# Minibinder design against a GIY-YIG nuclease family protein

The target is a GIY-YIG nuclease family protein from Mycobacteriales.

Target sequence: MTPTLGNVAAGRGICRYCHSKFPYDGPATLYLVADRDAVKIGCAKRGGRRIGDHLRRGWQLAWSIDVPTGDIAYNLEQAVIGWWRDELGLAPAYTSDLMPQFGATETAPWEGTPPEAVLACVDQLAKPLSLPNLHPQLTRYLTERPTSVCTPRPQRLPQAVGQLTLPGV

Starting minibinder sequence: MRRLFERRLRALRRRYADEFPPEVWAAVDRRVAEIRRDGSVNILSVRLRRGGNTYYVIVYRVGDEIRVYLFVRRPDGSVVRPSV

All structures and binding changes described here are computed predictions, not experimental observations.

## The binder's strands and the loop before them

The first variant is R67F, in the binder's third strand, where the arginine forms a salt bridge with target E116. If this mutation is made, binding is predicted to be far poorer than for the starting design. The variant cannot be placed reliably on the target, so its contacts are unknown. Phenylalanine has no charge to offer a glutamate, and the lost pairing is a plausible cause.

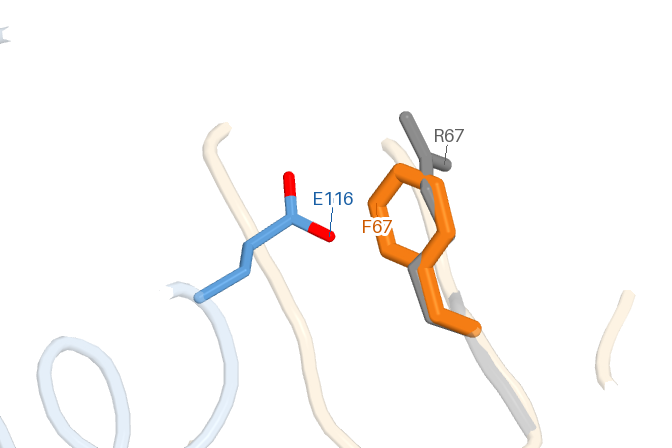
R67F overlaid on the earlier pose, with the old side chain in gray, the new one in orange and target E116 in blue. Here and below, any dashes link polar atoms that lie close in one sampled model; the text follows the consensus of the predictions, so the two can differ.

R47L changes a first-strand arginine that rests against target L88. Taken on its own, it appears in the model to disfavor binding strongly, and no dependable pose emerges. Leucine might seem a natural partner for another leucine, but arginine's longer reach or charged tip may matter beside the target's acidic D86 and E87.

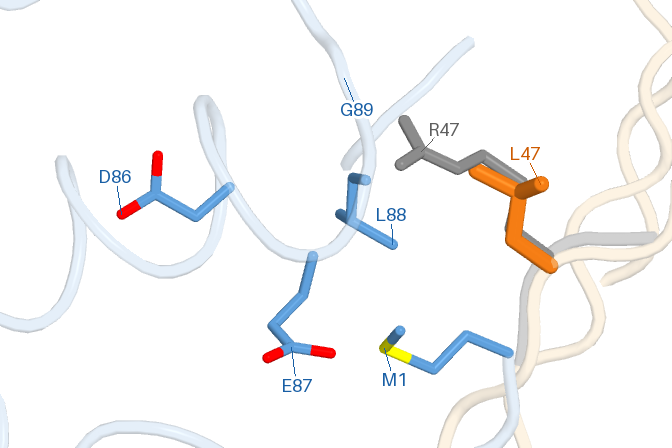
R47L overlaid on the earlier pose, near target M1 and D86 to G89.

R73F replaces a third-strand arginine that hydrogen bonds to the backbone of target G89. Applied to the starting design, it yields what is predicted to be a much looser binder. F73 finds no lasting contact, the binder shifts, and both the hydrogen bond from binder Y60 and the salt bridge from binder R67 to target E116 disappear. The arginine probably helps to position the whole sheet through polar contacts that a phenyl ring cannot make.

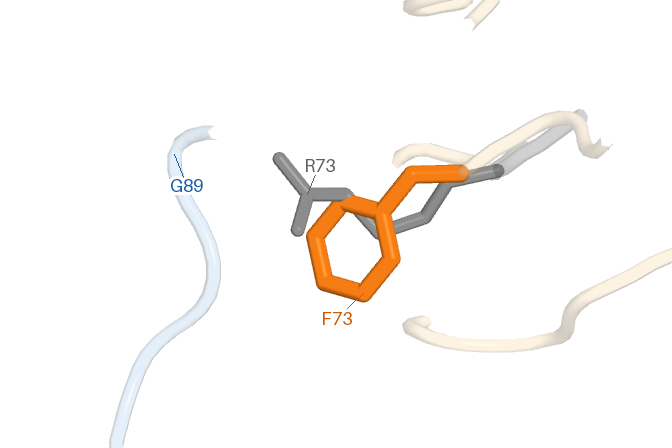
R73F, shown with target G89.

S45L puts leucine in place of a first-strand serine that hydrogen bonds to target W83. The expected effect is that binding gets much weaker. The model settles on no trustworthy arrangement of the complex. Leucine removes the hydroxyl and adds bulk, and either change could be responsible.

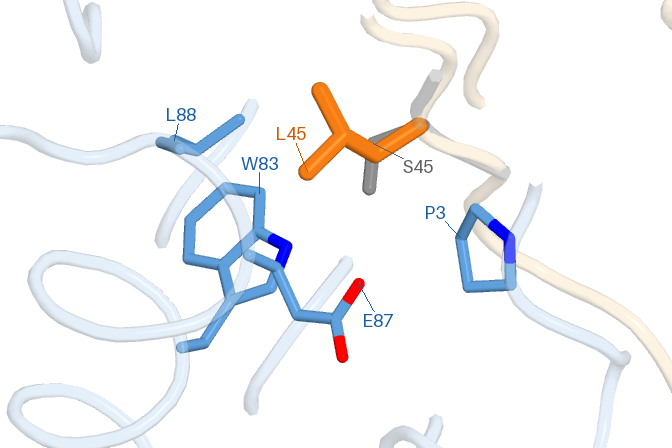
S45L overlaid on the earlier pose, among target P3, W83, E87 and L88.

N42D lies in the binder loop just before the first strand, where the asparagine makes a backbone hydrogen bond with target Q124. With this mutation engineered in, the target is predicted to find the binder a far looser partner. D42 keeps the backbone bond and gains a salt bridge with target K127, while binder F71 picks up target L90. However, D42 also presses against the like-charged target D123, and binder Y60 and R67 lose their bonds to target E116. The repulsion and those losses seem to outweigh the new charge pair.

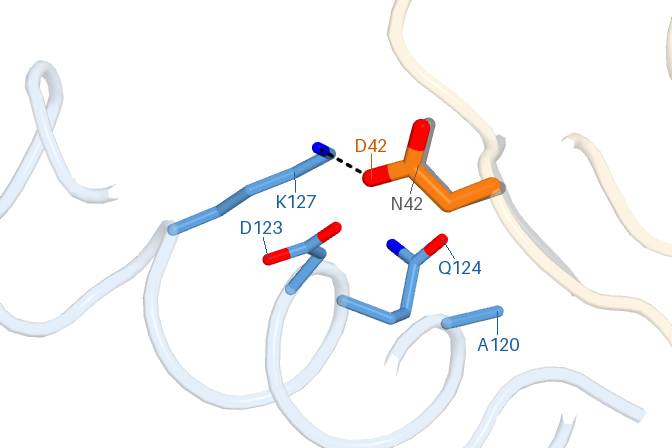
N42D, shown with target A120, D123, Q124 and K127.

S45R returns to the serine bonded to target W83, this time with a long, charged side chain. Predicted affinity, with the running best as reference, decreases sharply. As with leucine, there is no reliable pose to inspect. Two chemically different large residues giving the same result suggest that room is limited here.

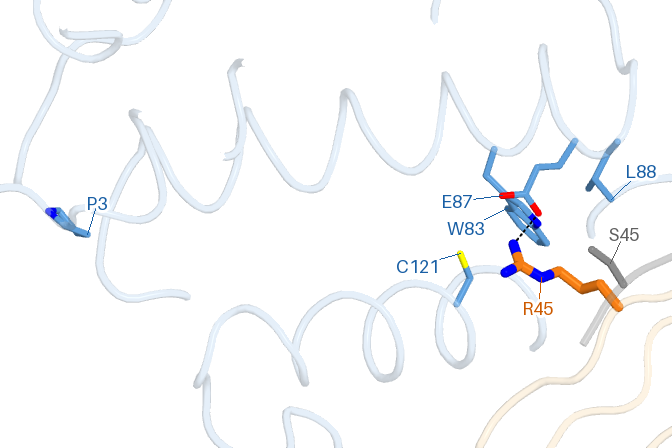
S45R, shown with target P3, W83, E87, L88 and C121.

Y60K alters a second-strand tyrosine that hydrogen bonds to target E116 and lies against E116, A117 and A120 on a target helix. If it is made, the model expects binding to be far poorer, and the binder's placement becomes uncertain. Lysine could in principle pair with the glutamate, but its flexible chain is probably a poor substitute for a broad ring covering the small alanines.

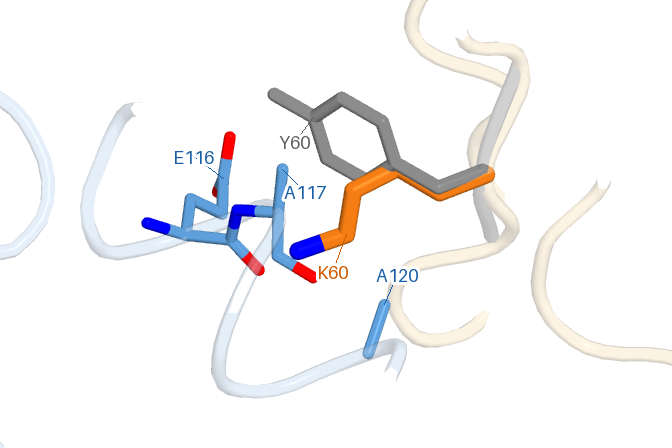
Y60K overlaid on the earlier pose, beside target E116, A117 and A120.

## The surface around target W83, L88 and G89

R47Y places an aromatic ring where the binder's arginine leans on target L88. By itself, it appears to disfavor predicted binding heavily. The tyrosine only grazes target E87, and binder Y60 and R67 again lose their bonds to target E116. Since neither leucine nor tyrosine stands in for it, arginine's combination of length, flexibility and positive charge may be what suits this acidic helix end.

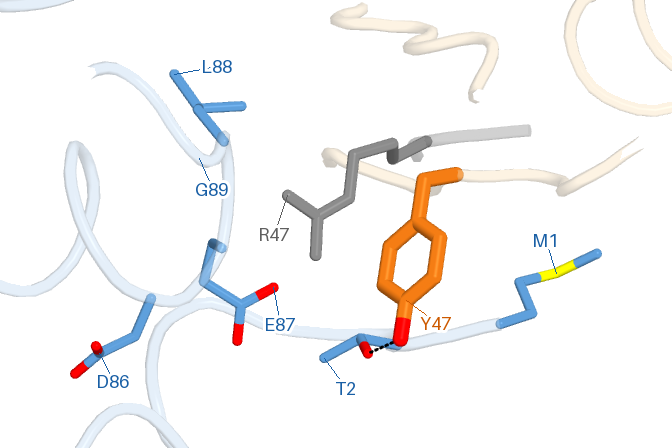
R47Y, shown with target M1, T2 and D86 to G89.

S45T adds a methyl group to the binder serine that hydrogen bonds to target W83. Applied to the starting design, it yields a binder predicted to be tighter, and it becomes the running best. T45 sits against target W83 and L88 and forms a backbone-to-backbone hydrogen bond with target M1, while binder N42 now also nestles against target Q124. Threonine probably fills a little nonpolar space while staying compact and keeping a hydroxyl, which leucine and arginine do not.

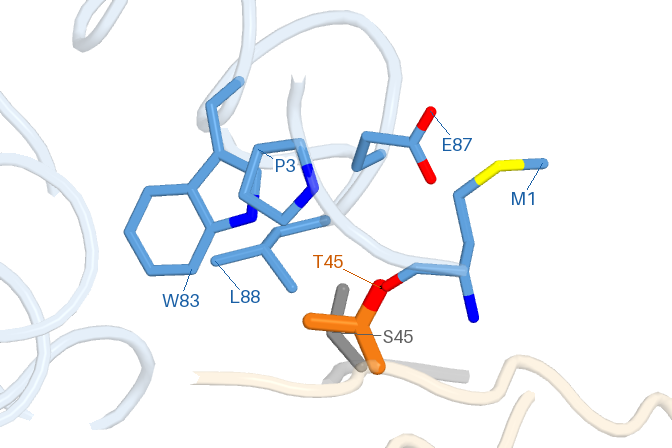
S45T, shown with target M1, P3, W83, E87 and L88.

With S45T carried forward, F71Y adds a hydroxyl to a third-strand ring that contacts target L88, L90 and G112. The computed effect is that binding gets weaker. Y71 hydrogen bonds to the backbone of target L88 and still touches L90, but no longer packs against L88 or G112. The new bond apparently does not repay the lost packing and the cost of taking a hydroxyl out of water.

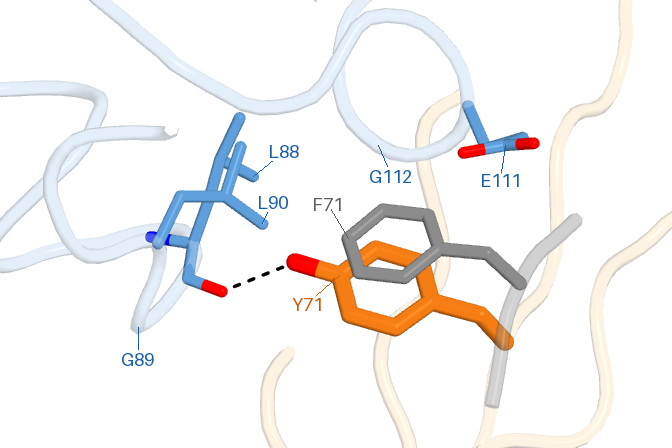
F71Y, shown with target L88, G89, L90, E111 and G112.

F71N swaps the same ring, lying on target L88, L90 and G112, for a small amide. If it is built in, the target is expected to find the binder a looser partner than the running best. N71 merely brushes target G112 and reaches neither leucine. Together with the tyrosine result, this suggests a preference for a large, wholly nonpolar side chain.

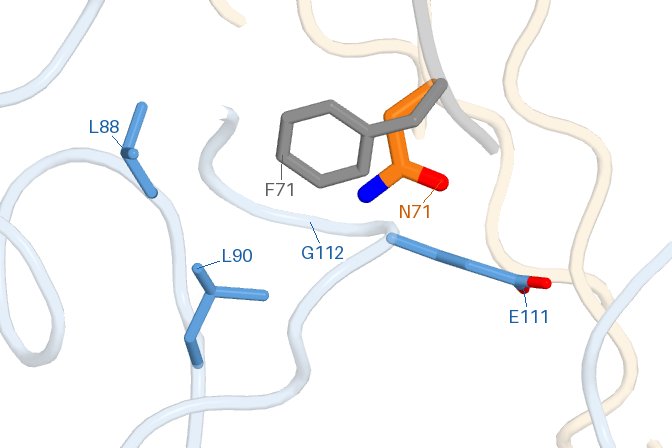
F71N, shown with target L88, L90, E111 and G112.

T45V exchanges a hydroxyl for a methyl on the binder threonine that touches target W83 and L88 and pairs with the backbone of target M1. Modelled affinity decreases relative to the running best. Valine keeps the contacts with W83 and L88, but the backbone bond to M1 is gone. Because the two residues have nearly the same shape, the hydroxyl seems to matter, perhaps by helping to hold the target's N-terminus alongside the strand.

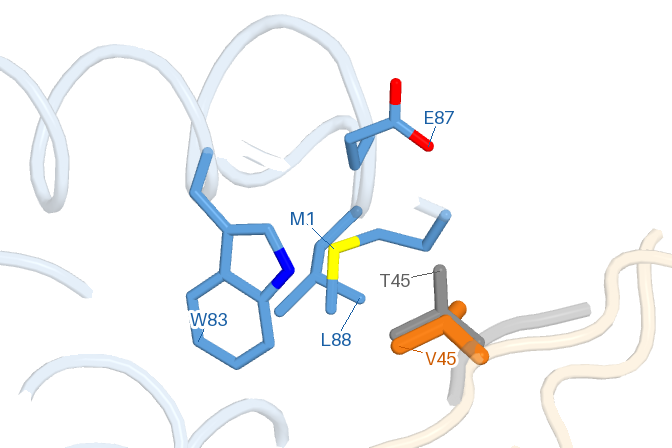
T45V, shown with target M1, W83, E87 and L88.

R73S shortens the binder arginine that hydrogen bonds to the backbone of target G89. If it is made, binding is predicted to be far poorer. Serine holds no stable contact with the target, and binder Y69 comes away from target G112. Polarity alone seems insufficient at this position, probably because serine cannot span the gap.

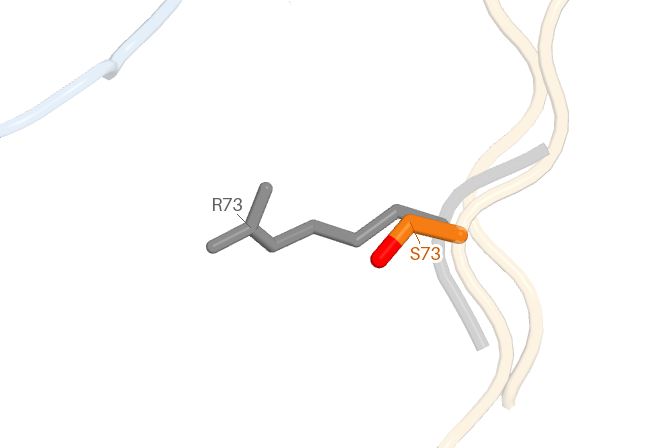
R73S, with the earlier binder overlaid on the new pose.

I58L moves the branch point of a second-strand side chain that touches target L88. Taken alone, it appears binding-neutral in the prediction, and the running best keeps I58. The leucine meets target W83 instead, binder I43 gains target A117, and binder Y69 loses target G112. These look like exchanges of roughly equal value across a nonpolar patch.

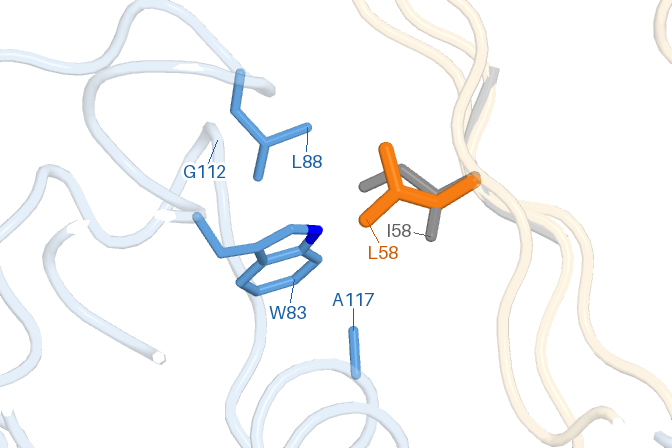
I58L, with the earlier binder overlaid on the new pose, near target W83, L88, G112 and A117.

## The sheet opposite target L88, E111 and E116

V79E introduces an acid in the binder's fourth strand, where valine rests on target E111. Applied to the running best, it yields a much looser binder in the model. E79 makes no persistent contact, and the binder moves on the target. Repulsion between the new glutamate and target E111 is the simplest explanation.

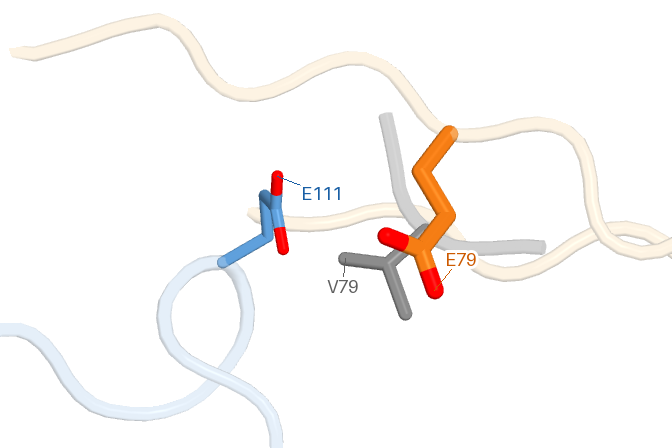
V79E, with the earlier binder overlaid on the new pose, beside target E111.

Y56N replaces a second-strand tyrosine lying against target L88 with a smaller polar residue. The predicted effect is that binding gets much stronger, and S45T+Y56N becomes the running best. N56 still touches target L88 and adds a hydrogen bond to its backbone. Binder R47 regains contact with target L88 and binder F71 gains target E111, while binder Y69 loses target G112. Binder R73 gives up the backbone of target G89 and now pairs with target E111. The short amide probably reaches a backbone group at the end of the target helix, and removing the ring may let its neighbors settle differently.

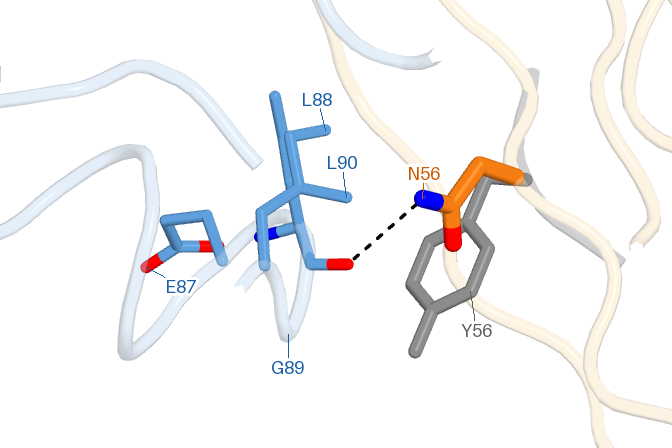
Y56N, shown with target E87, L88, G89 and L90.

V62F enlarges a second-strand valine that contacts target E116. With this mutation added, the target is predicted to find the binder an essentially unchanged partner, so V62 stays. F62 keeps target E116 and reaches target Y141. Binder S40 gains a backbone hydrogen bond with target Q124, and binder R73 lies against target Q159 and bonds to its backbone. The added contacts do not explain the neutral result.

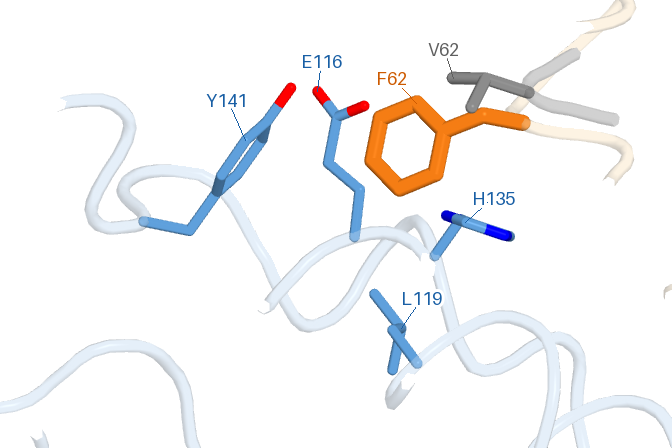
V62F, shown with target E116, L119, H135 and Y141.

R73A trims the binder arginine, now in a salt bridge with target E111, to a methyl group. Predicted affinity decreases against the running best. Alanine has no consistent target contact, and the pose changes: binder F71 trades target E111 for L90, and binder S40 gains a backbone hydrogen bond with target K127. As with phenylalanine and serine, the likely cost is the loss of a long side chain able to make a polar link across the interface.

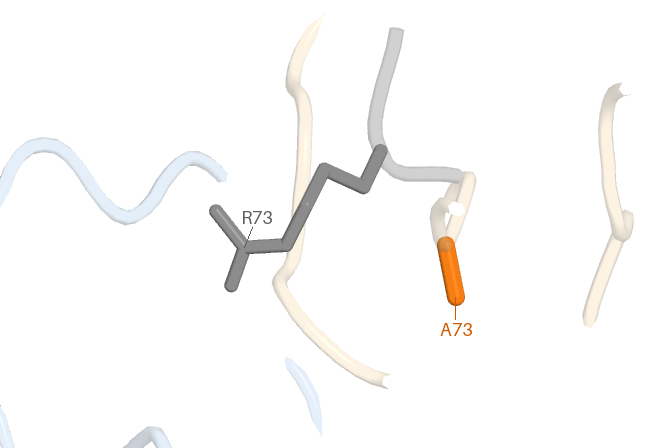
R73A, with the earlier binder overlaid on the new pose.

## The interface as a whole

The best design overall is S45T+Y56N. It is predicted to bind far better than the starting design, and its interface is modelled with confidence.

Final minibinder sequence: MRRLFERRLRALRRRYADEFPPEVWAAVDRRVAEIRRDGSVNILTVRLRRGGNTYNVIVYRVGDEIRVYLFVRRPDGSVVRPSV

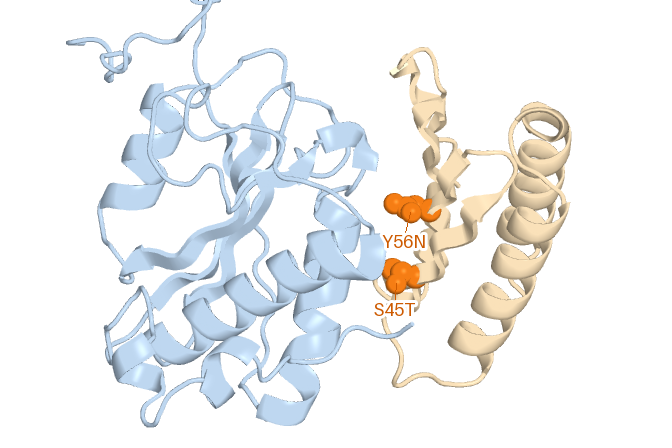
The final complex, with the target in pale blue, the binder in pale orange and the side chains changed by S45T+Y56N as orange spheres.

The predictions favor a binder that covers the target's nonpolar surface around W83 and L88 while compact polar side chains bond to nearby backbone. Binder I43 lies against target P3, W83, A120, C121 and Q124, although no variant tests it. Binder position 45 does best with threonine, which combines packing with hydrogen bonding to target M1. At binder position 56, asparagine bonded to the backbone of target L88 gives the largest predicted gain. Position 58 accepts either isoleucine or leucine, and position 71 prefers phenylalanine to the more polar residues tried.

Around that center, the predictions favor keeping the binder's arginines: R47 by target L88 and G89, R67 paired with target E116, and R73 paired with target E111. They also favor tyrosine at binder position 60, covering the target helix and bonding to E116, whereas extra bulk at position 62 brings no clear benefit.

The changes to avoid, by these predictions, are acids at binder positions 42 and 79, which face target D123 and E111, large or hydroxyl-free residues at position 45, and uncharged replacements for those arginines. A new hydrogen bond or salt bridge is best judged together with the contacts it displaces.